The target is O-acetyl-ADP-ribose deacetylase from Schleiferilactobacillus.

Target sequence: MNYHEEVQDLFDAPAAYVLAHCIAADVGMGAGIALTFRRKYPEMPGAVLDAEPAIGDAVRYTAPDGRVIYNLITKGSSYQKPLRSDFEASLRTLKKEMLAQHETHLAIPLIGAGLDRLDWRESAPFIQELFADTDVDIMVCRLK

Starting minibinder: QESVDEFETRLYDEREEEFFDEQDELAERGEPLTDEELKEAWKEMMEEVEREIEEYEEQWRAQ

Predicted structure:
């Protein structure tokens, strides 16, 4: 497993990278990086909603341009904050699905940080430990 | 001058940050909102944001 943090736009990640971000089961996608995902992939919210998402899911979407995006369902409604255990459950589902799909490159923002109020100092070690037994390359993208 | 998309992004980010900051402050005082109160407050904030975006778009059309 490779883990590195970059000052870079998530959406400019090399084509080999699948992307992931956190959303609510109500698929609101109204703020932060989720709004940018909604604008770039306007059909994704409907596709995720059609999958009947539940907390702990990692809902995989393949965009028309070939980009794979995982929507991690970490809370029930957009006005809520996720439980750490639900955030971690969705990440375990992400790992399981990536391995089943033979995906070896993951690009993420500081998922769970900011509006979701999960401490990145706890989340980063968890992610590294979760993927430690894999050959996955993890790139964390931040803007500064 | 911000584009409409840039304004929308900044406004949603600021208002959602304020929303969760306010809830954190209430919880620290032992006065957290109920789930129904949170849902209502969120709805009111979103309606206000949408109205402000519409006003900004209107200013763009008037130029």
């Amino acid at each position: 497993m490779n883990y590195h943090e970059e000052v870079q736009d998530l959406f400019d990640a090399p084509a080999a990278y699948v992307l992931a971000h956190c959303i609510a089961a109500d698929v609101g996608m109204g703020a932060g990086i989720a709004l940018t995902f909604r604008r770039k992939y306007p059909e994704m919210p409907g596709a995720v909603l059609d999958a009947e998402p539940a907390i702990g899911d990692a809902v995989r979407y393949t965009a028309p341009d070939g980009r794979v995006i995982y929507n991690l369902i970490t809370k029930g409604s957009s006005y809520q904050k996720p439980l750490r255990s639900d955030f971690e459950a969705s990440l375990r589902t992400l790992k399981k699905e990536m391995l089943a799909q033979h995906e070896t490159h993951l690009a993420i923002p500081l998922i769970g940080a900011g509006l979701d109020r999960l401490d990145w100092r706890e989340s980063a070690p968890f992610i590294q430990e979760l993927f430690a037994d894999t050959d996955v390359d993890i790139m964390v993208c931040r803007l500064k | 001058q911000e584009s409409v998309d840039e304004f929308e992004t900044r406004l949603y980010d600021e208002r959602e940050e304020e929303f969760f900051d306010e809830q954190d402050e209430l919880a620290e005082r032992g006065e957290p909102l109920t789930d129904e109160e949170l849902k209502e407050a969120w709805k009111e904030m979103m309606e206000e944001v949408e109205r402000e975006i519409e006003e900004y778009e209107e200013q763009w059309r008037a130029q």

All structures and outcomes here come from computational prediction, and none from an assay.

The first step mutates the binder with T9S+L38R+W42F. T9, in helix 1, hydrogen-bonds to target R39; in helix 2, L38 rests on target Y79 and W42 on target S78 and Y79. The combination appears detrimental to predicted binding and is dropped. The new residues keep those contacts, but binder E17 and D24 lose their salt bridges to target R117. Added positive charge or the smaller ring may be responsible.

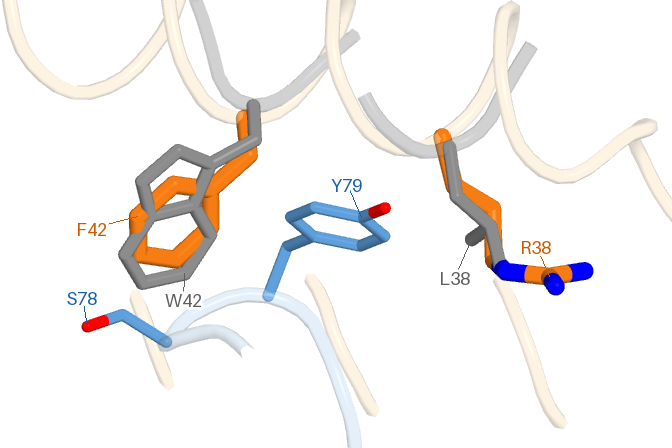
W42F and L38R beside target S78 and Y79, with old side chains gray, new ones orange and target residues blue. Dashes in these pictures mark polar contacts in a single prediction; the text follows the consensus of the predictions, so the two can differ.

Next comes E8N+Y12N+D24S, all in helix 1. E8 pairs with target R39, Y12 touches target A31, and D24 pairs with target K81 and R117. In a word, the prediction is worse, and by a lot. No reliable bound arrangement emerges, plausibly because short neutral side chains cannot replace the salt bridges.

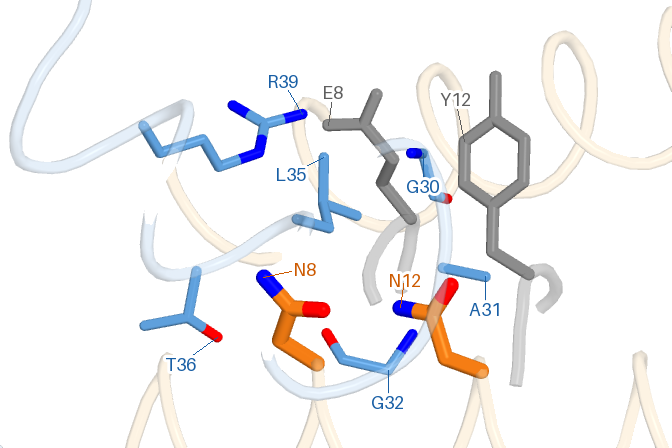
Y12N and E8N with target G30, A31, G32, L35, T36 and R39.

D21E+D35S+W42E changes D21, which pairs with target R117, D35, which hydrogen-bonds to target Y79, and the tryptophan. The modelled complex shows severely impaired binding, and the binder's placement becomes uncertain. Trading a large ring for a carboxylate probably suits the target tyrosine poorly, though the other mutations may contribute.

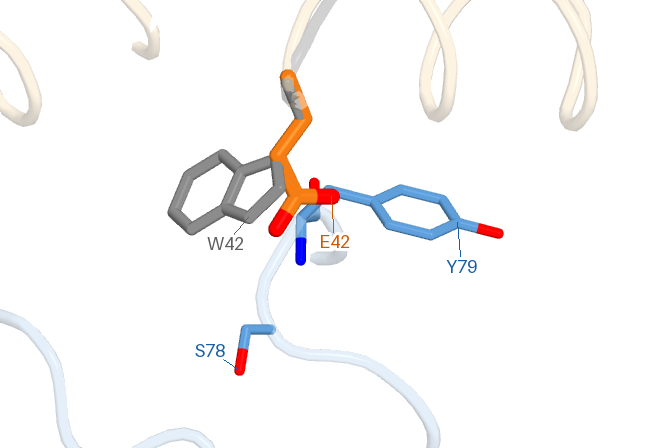
W42E, overlaid on the earlier design's pose, with target S78 and Y79.

T9S+F19Y+L38Q alters the threonine bonded to target R39 and two residues lying against target Y79. Predicted affinity moves upward, and this becomes the working design. S9 and Q38 preserve the old contacts, Y19 adds a hydrogen bond to the backbone of target Y79, and binder E17 gains one to the backbone of target R117. The new tyrosine hydroxyl is a likely contributor, since it adds a bond while keeping the ring.

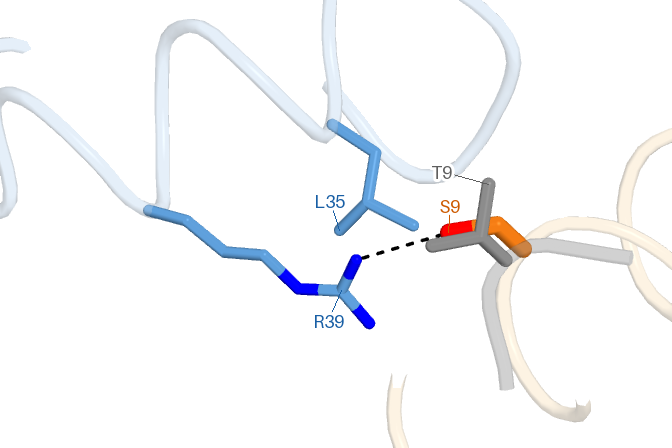
T9S with target L35 and R39.

E16Q+D21S+D35Y replaces three acids: E16 against target A31 and L115, D21 at target R117, and D35 at target Y79. It appears detrimental to computed binding and is discarded. Q16 keeps its neighbours, but S21 offers only a hydrogen bond in place of the salt bridge, Y35 merely grazes target Y79 and Q80, and binder E17 loses its backbone bond. The weakened polar contacts likely explain the decline.

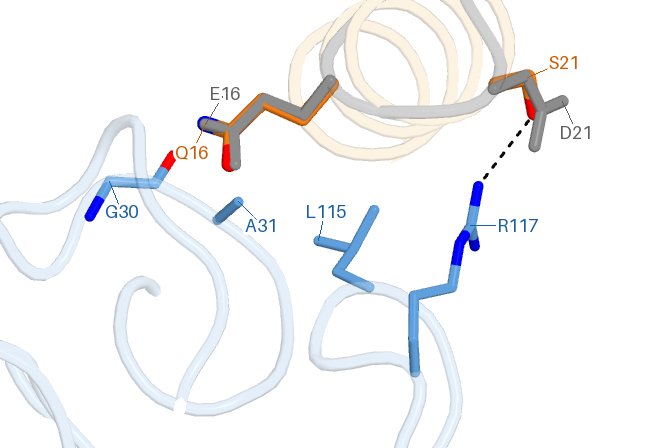
E16Q and D21S with target G30, A31, L115 and R117.

E16V+W42Y revisits the glutamate at target A31 and L115 and the tryptophan at target S78 and Y79. The predicted effect, in a word, is neutral, so the working design stands. Both replacements keep the same partners, suggesting that position 16 needs no charge and that tyrosine can stand in for tryptophan.

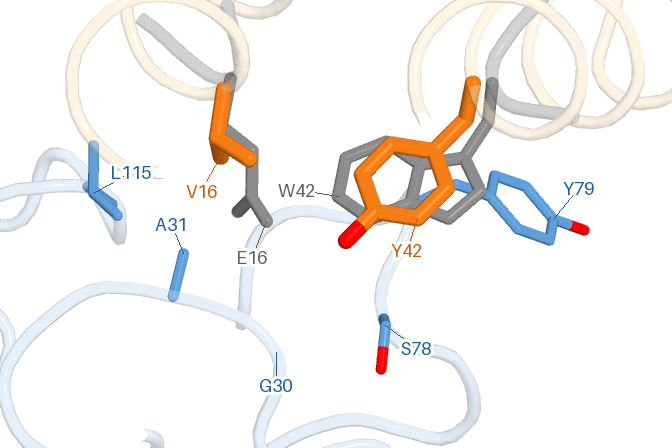
E16V and W42Y with target G30, A31, S78, Y79 and L115.

In Y12M+E22A, the tyrosine touches target A31, while E22 has no lasting target contact. Following these mutations, the complex shows improved predicted binding, and both are carried forward. M12 still meets target A31, and binder E8 now also lies against target L35. Flexible methionine may fit this nonpolar patch more easily, or helix-favouring alanine may steady helix 1.

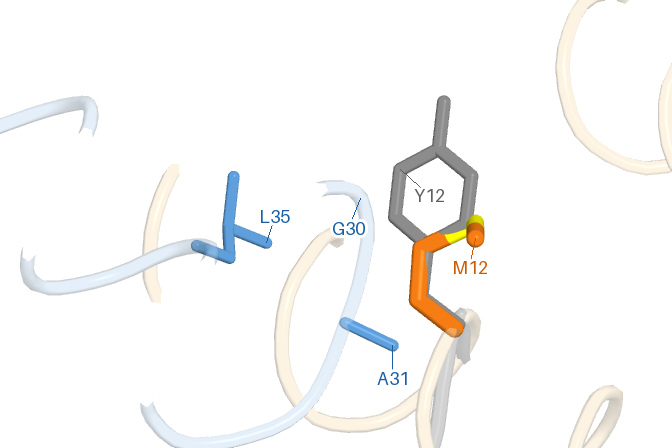
Y12M with target G30, A31 and L35.

E8M+S9E+D24N changes E8, now paired with target R38 and R39, S9, bonded to target R39, and D24, paired with target K81. Modelled affinity falls sharply, and no dependable complex is predicted. As in the second step, the acids at 8 and 24 go together, and a new one at 9 apparently cannot compensate.

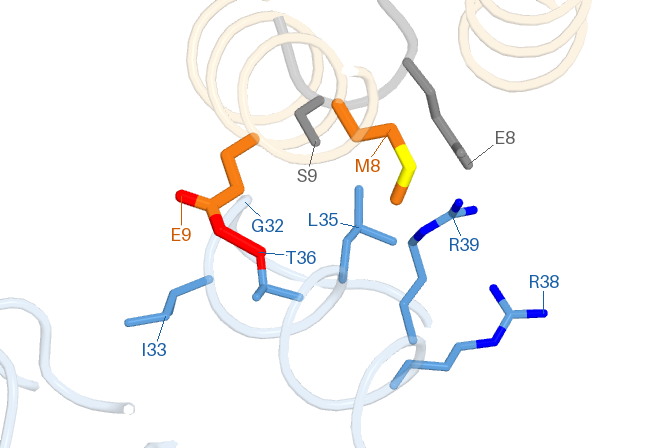
E8M and S9E with target G32, I33, L35, T36, R38 and R39.

M12R+E16V+W42Y replaces the methionine at target A31 and repeats the pair of mutations facing target L115 and Y79. It appears beneficial to predicted binding and becomes the working design. V16 and Y42 retain the earlier contacts. R12 stays against target A31 and hydrogen-bonds to the backbone of target G30, despite the like charge of target R38 nearby. The pair was neutral before, which points to arginine, although the background then had Y12 and E22.

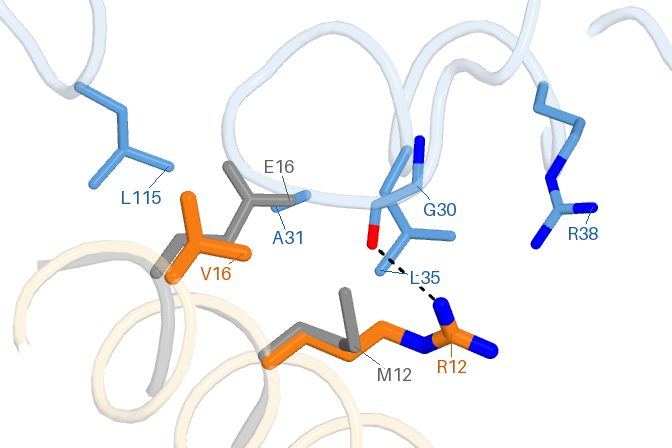
M12R and E16V with target G30, A31, L35, R38 and L115.

D24Y+Y42I exchanges the acid facing target K81 and R117 and the ring covering target S78 and Y79. Summed up, the prediction is much worse. The binder has no well-defined position on the target, perhaps because it loses both a charge anchor and a broad aromatic surface.

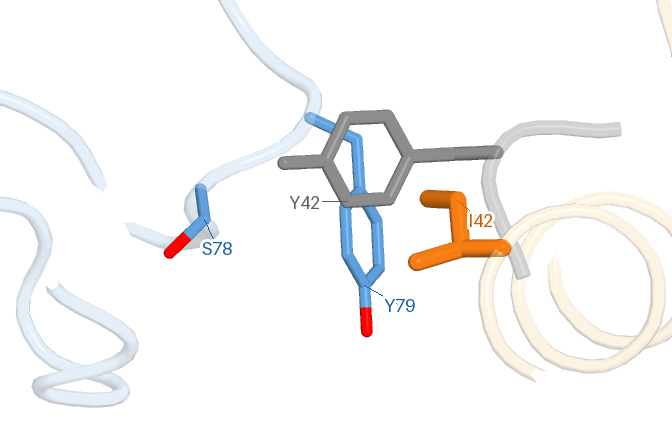
Y42I with target S78 and Y79.

R29E+E50N+R61Y involves one residue in helix 1 and two in helix 2, none in steady contact with the target. The modelled complex shows essentially unchanged binding, and the mutations are not kept. The replacements also stay clear of the target, which probably explains the tolerance.

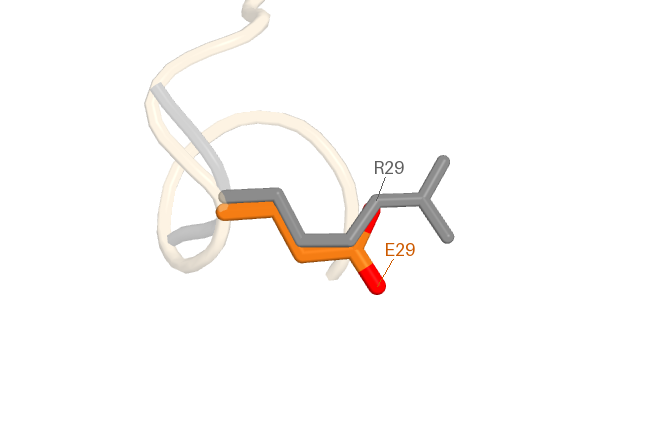
R29E, with no target residue close enough to draw.

R12M+Q23V+E31R removes the arginine bonded to target G30 and changes two residues without regular target contacts, one in helix 1 and one in the loop. Predicted affinity hardly moves, so R12 stays. M12 touches target G30 and A31 without the hydrogen bond, while binder E8 gains a salt bridge to target R38. These may offset each other, so arginine's advantage is uncertain.

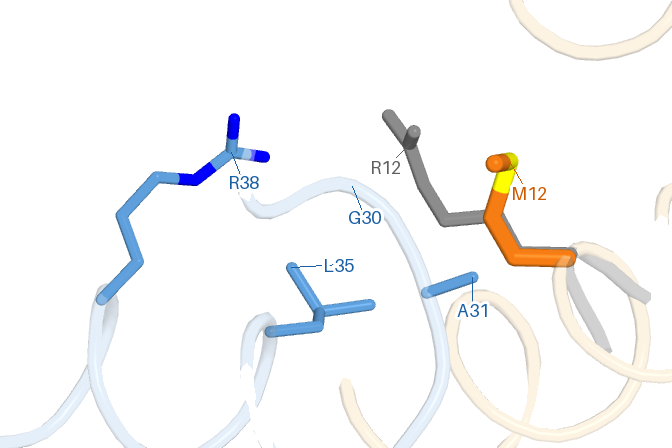
R12M with target G30, A31, L35 and R38.

S9T+E17A alters the serine bonded to target R39 and the glutamate bonded to the backbone of target R117. It appears inconsequential for computed binding and is not adopted. T9 keeps the hydrogen bond, A17 only brushes target L115 and R117, and binder R12 gains contact with target L35. Either small hydroxyl seems to serve at 9, and E17 looks dispensable.

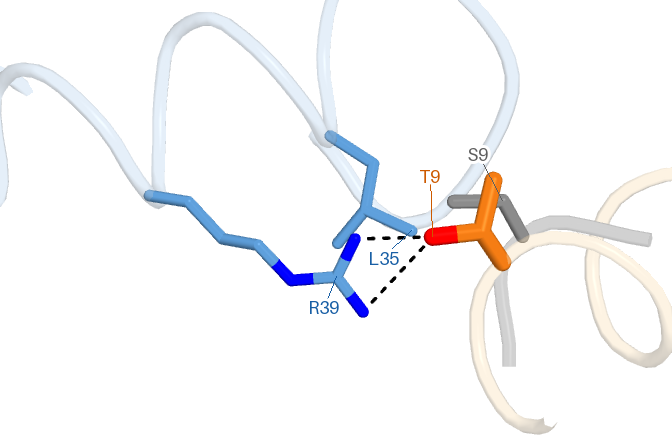
S9T with target L35 and R39.

E8K+Y19S replaces the glutamate at target L35 and R39 and the tyrosine bonded to target Y79. The short verdict on predicted binding is far worse. Neither new residue holds on to the target, binder D5 loses its backbone hydrogen bond with target R39, and binder F20 leaves target Q80. Lysine is probably repelled by the target arginines, and serine is likely too short to reach Y79.

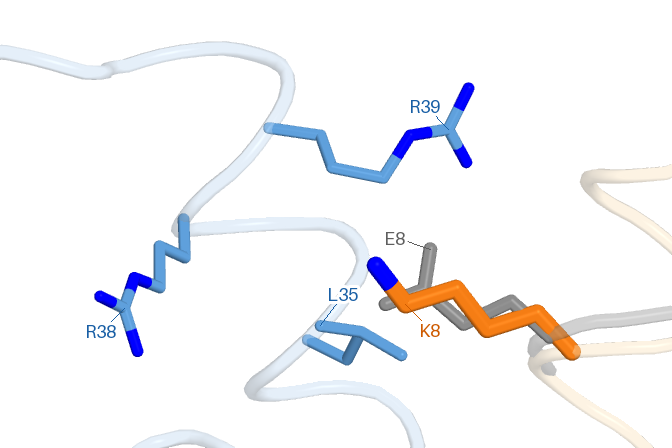
E8K with target L35, R38 and R39.

E8R+K39R changes the same glutamate and a helix 2 lysine resting on target Y79. Afterwards, the complex shows greatly impaired predicted binding. The arginine at binder position 39 keeps the lysine's contact, but R8 disengages, and binder D5 and S9 both lose their hydrogen bonds with target R39. Charge reversal at 8 is the likelier cause.

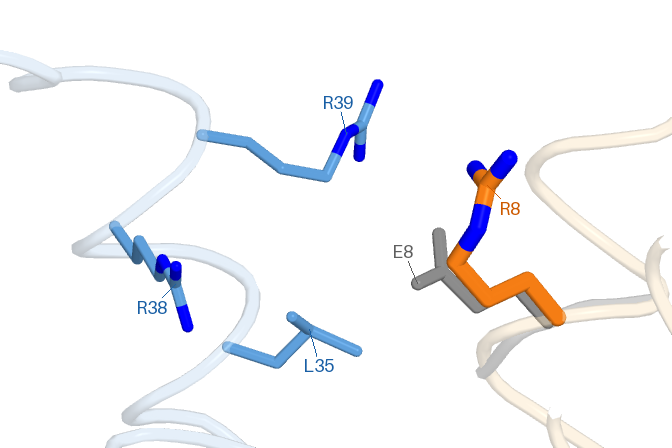
E8R with target L35, R38 and R39.

R12M+G30E+Y56H again removes the arginine's bond to target G30, and changes the binder's own loop glycine and a helix 2 tyrosine, both without steady target contacts. Computed affinity moves downward, and the variant is set aside. M12 touches target G30 and A31, while the other replacements do not engage. R12M was tolerated in other company, so the contacts do not explain this; losing glycine might strain the loop.

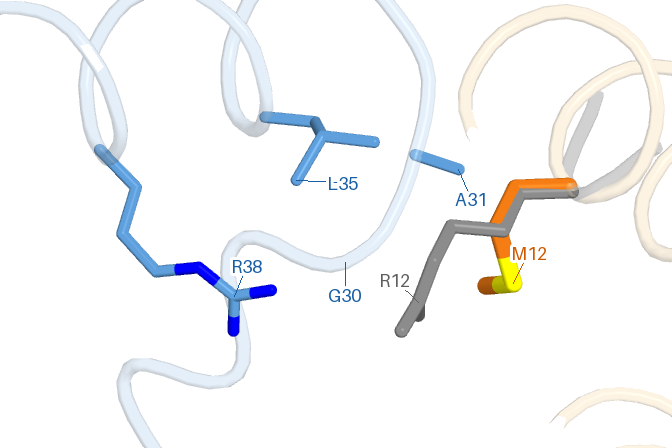
R12M beside target G30, A31, L35 and R38.

V16W+M46S changes the valine against target A31 and L115 and a helix 2 methionine that skims target G30. It appears inconsequential for predicted binding, leaving the working design as it is. W16 extends to target G30, S46 makes no stable contact, and several neighbouring contacts shift. Position 16 seems to have room for bulk without clearly rewarding it.

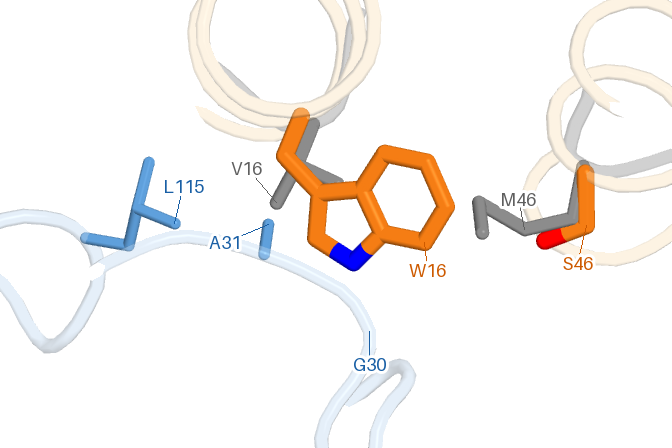
V16W and M46S with target G30, A31 and L115.

Y19K+F20N+D35E alters three residues touching target Y79, of which F20 also meets target Q80 and K81. In a word, the modelled result is worse, and it is not retained. K19 bonds to the backbone of target Y79, N20 turns to target L115 and R117, and E35 bonds to target Y79 and Q80. None stays packed against the tyrosine, suggesting that hydrogen bonds alone cannot replace that close fit.

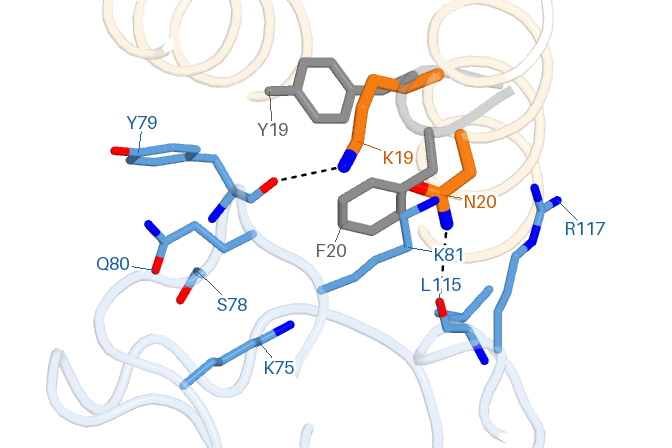
F20N and Y19K with target K75, S78, Y79, Q80, K81, L115 and R117.

The best design overall carries T9S+Y12R+E16V+F19Y+E22A+L38Q+W42Y. It has a confidently modelled interface and is predicted to bind far better than the start.

Final minibinder: QESVDEFESRLRDERVEEYFDAQDELAERGEPLTDEEQKEAYKEMMEEVEREIEEYEEQWRAQ

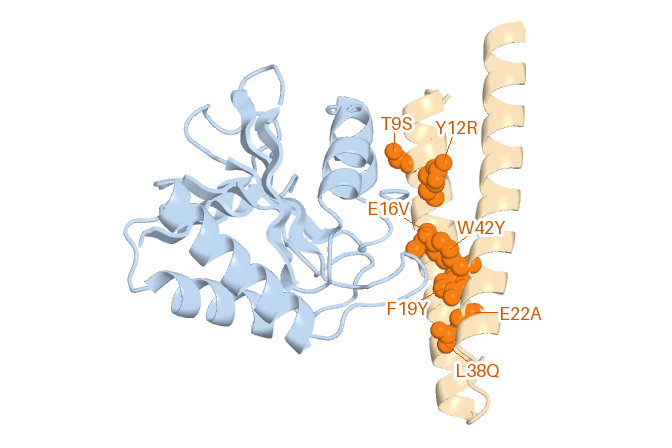
The final complex, target pale blue and binder pale orange, with side chains that differ from the start as orange spheres.

The predictions favor a binder whose first helix presents acids to the target's basic residues: D5 and E8 to target R39, D21 to target R117, and D24 to target K81 and R117. They also favor enclosing target Y79 with aromatics at 19, 20 and 42, preferably tyrosine at 19, supported by D35, Q38 and K39. Between these sites, serine or threonine at 9 bonds to target R39, D13 bonds to the backbone of target G32, and arginine or methionine at 12 covers target A31. Positions 16 and 17 are more forgiving.

Although the mutations were always tested in groups, the predictions argue against positive charge at 8, removing the acids at 8, 21 or 24, and giving up the rings around target Y79.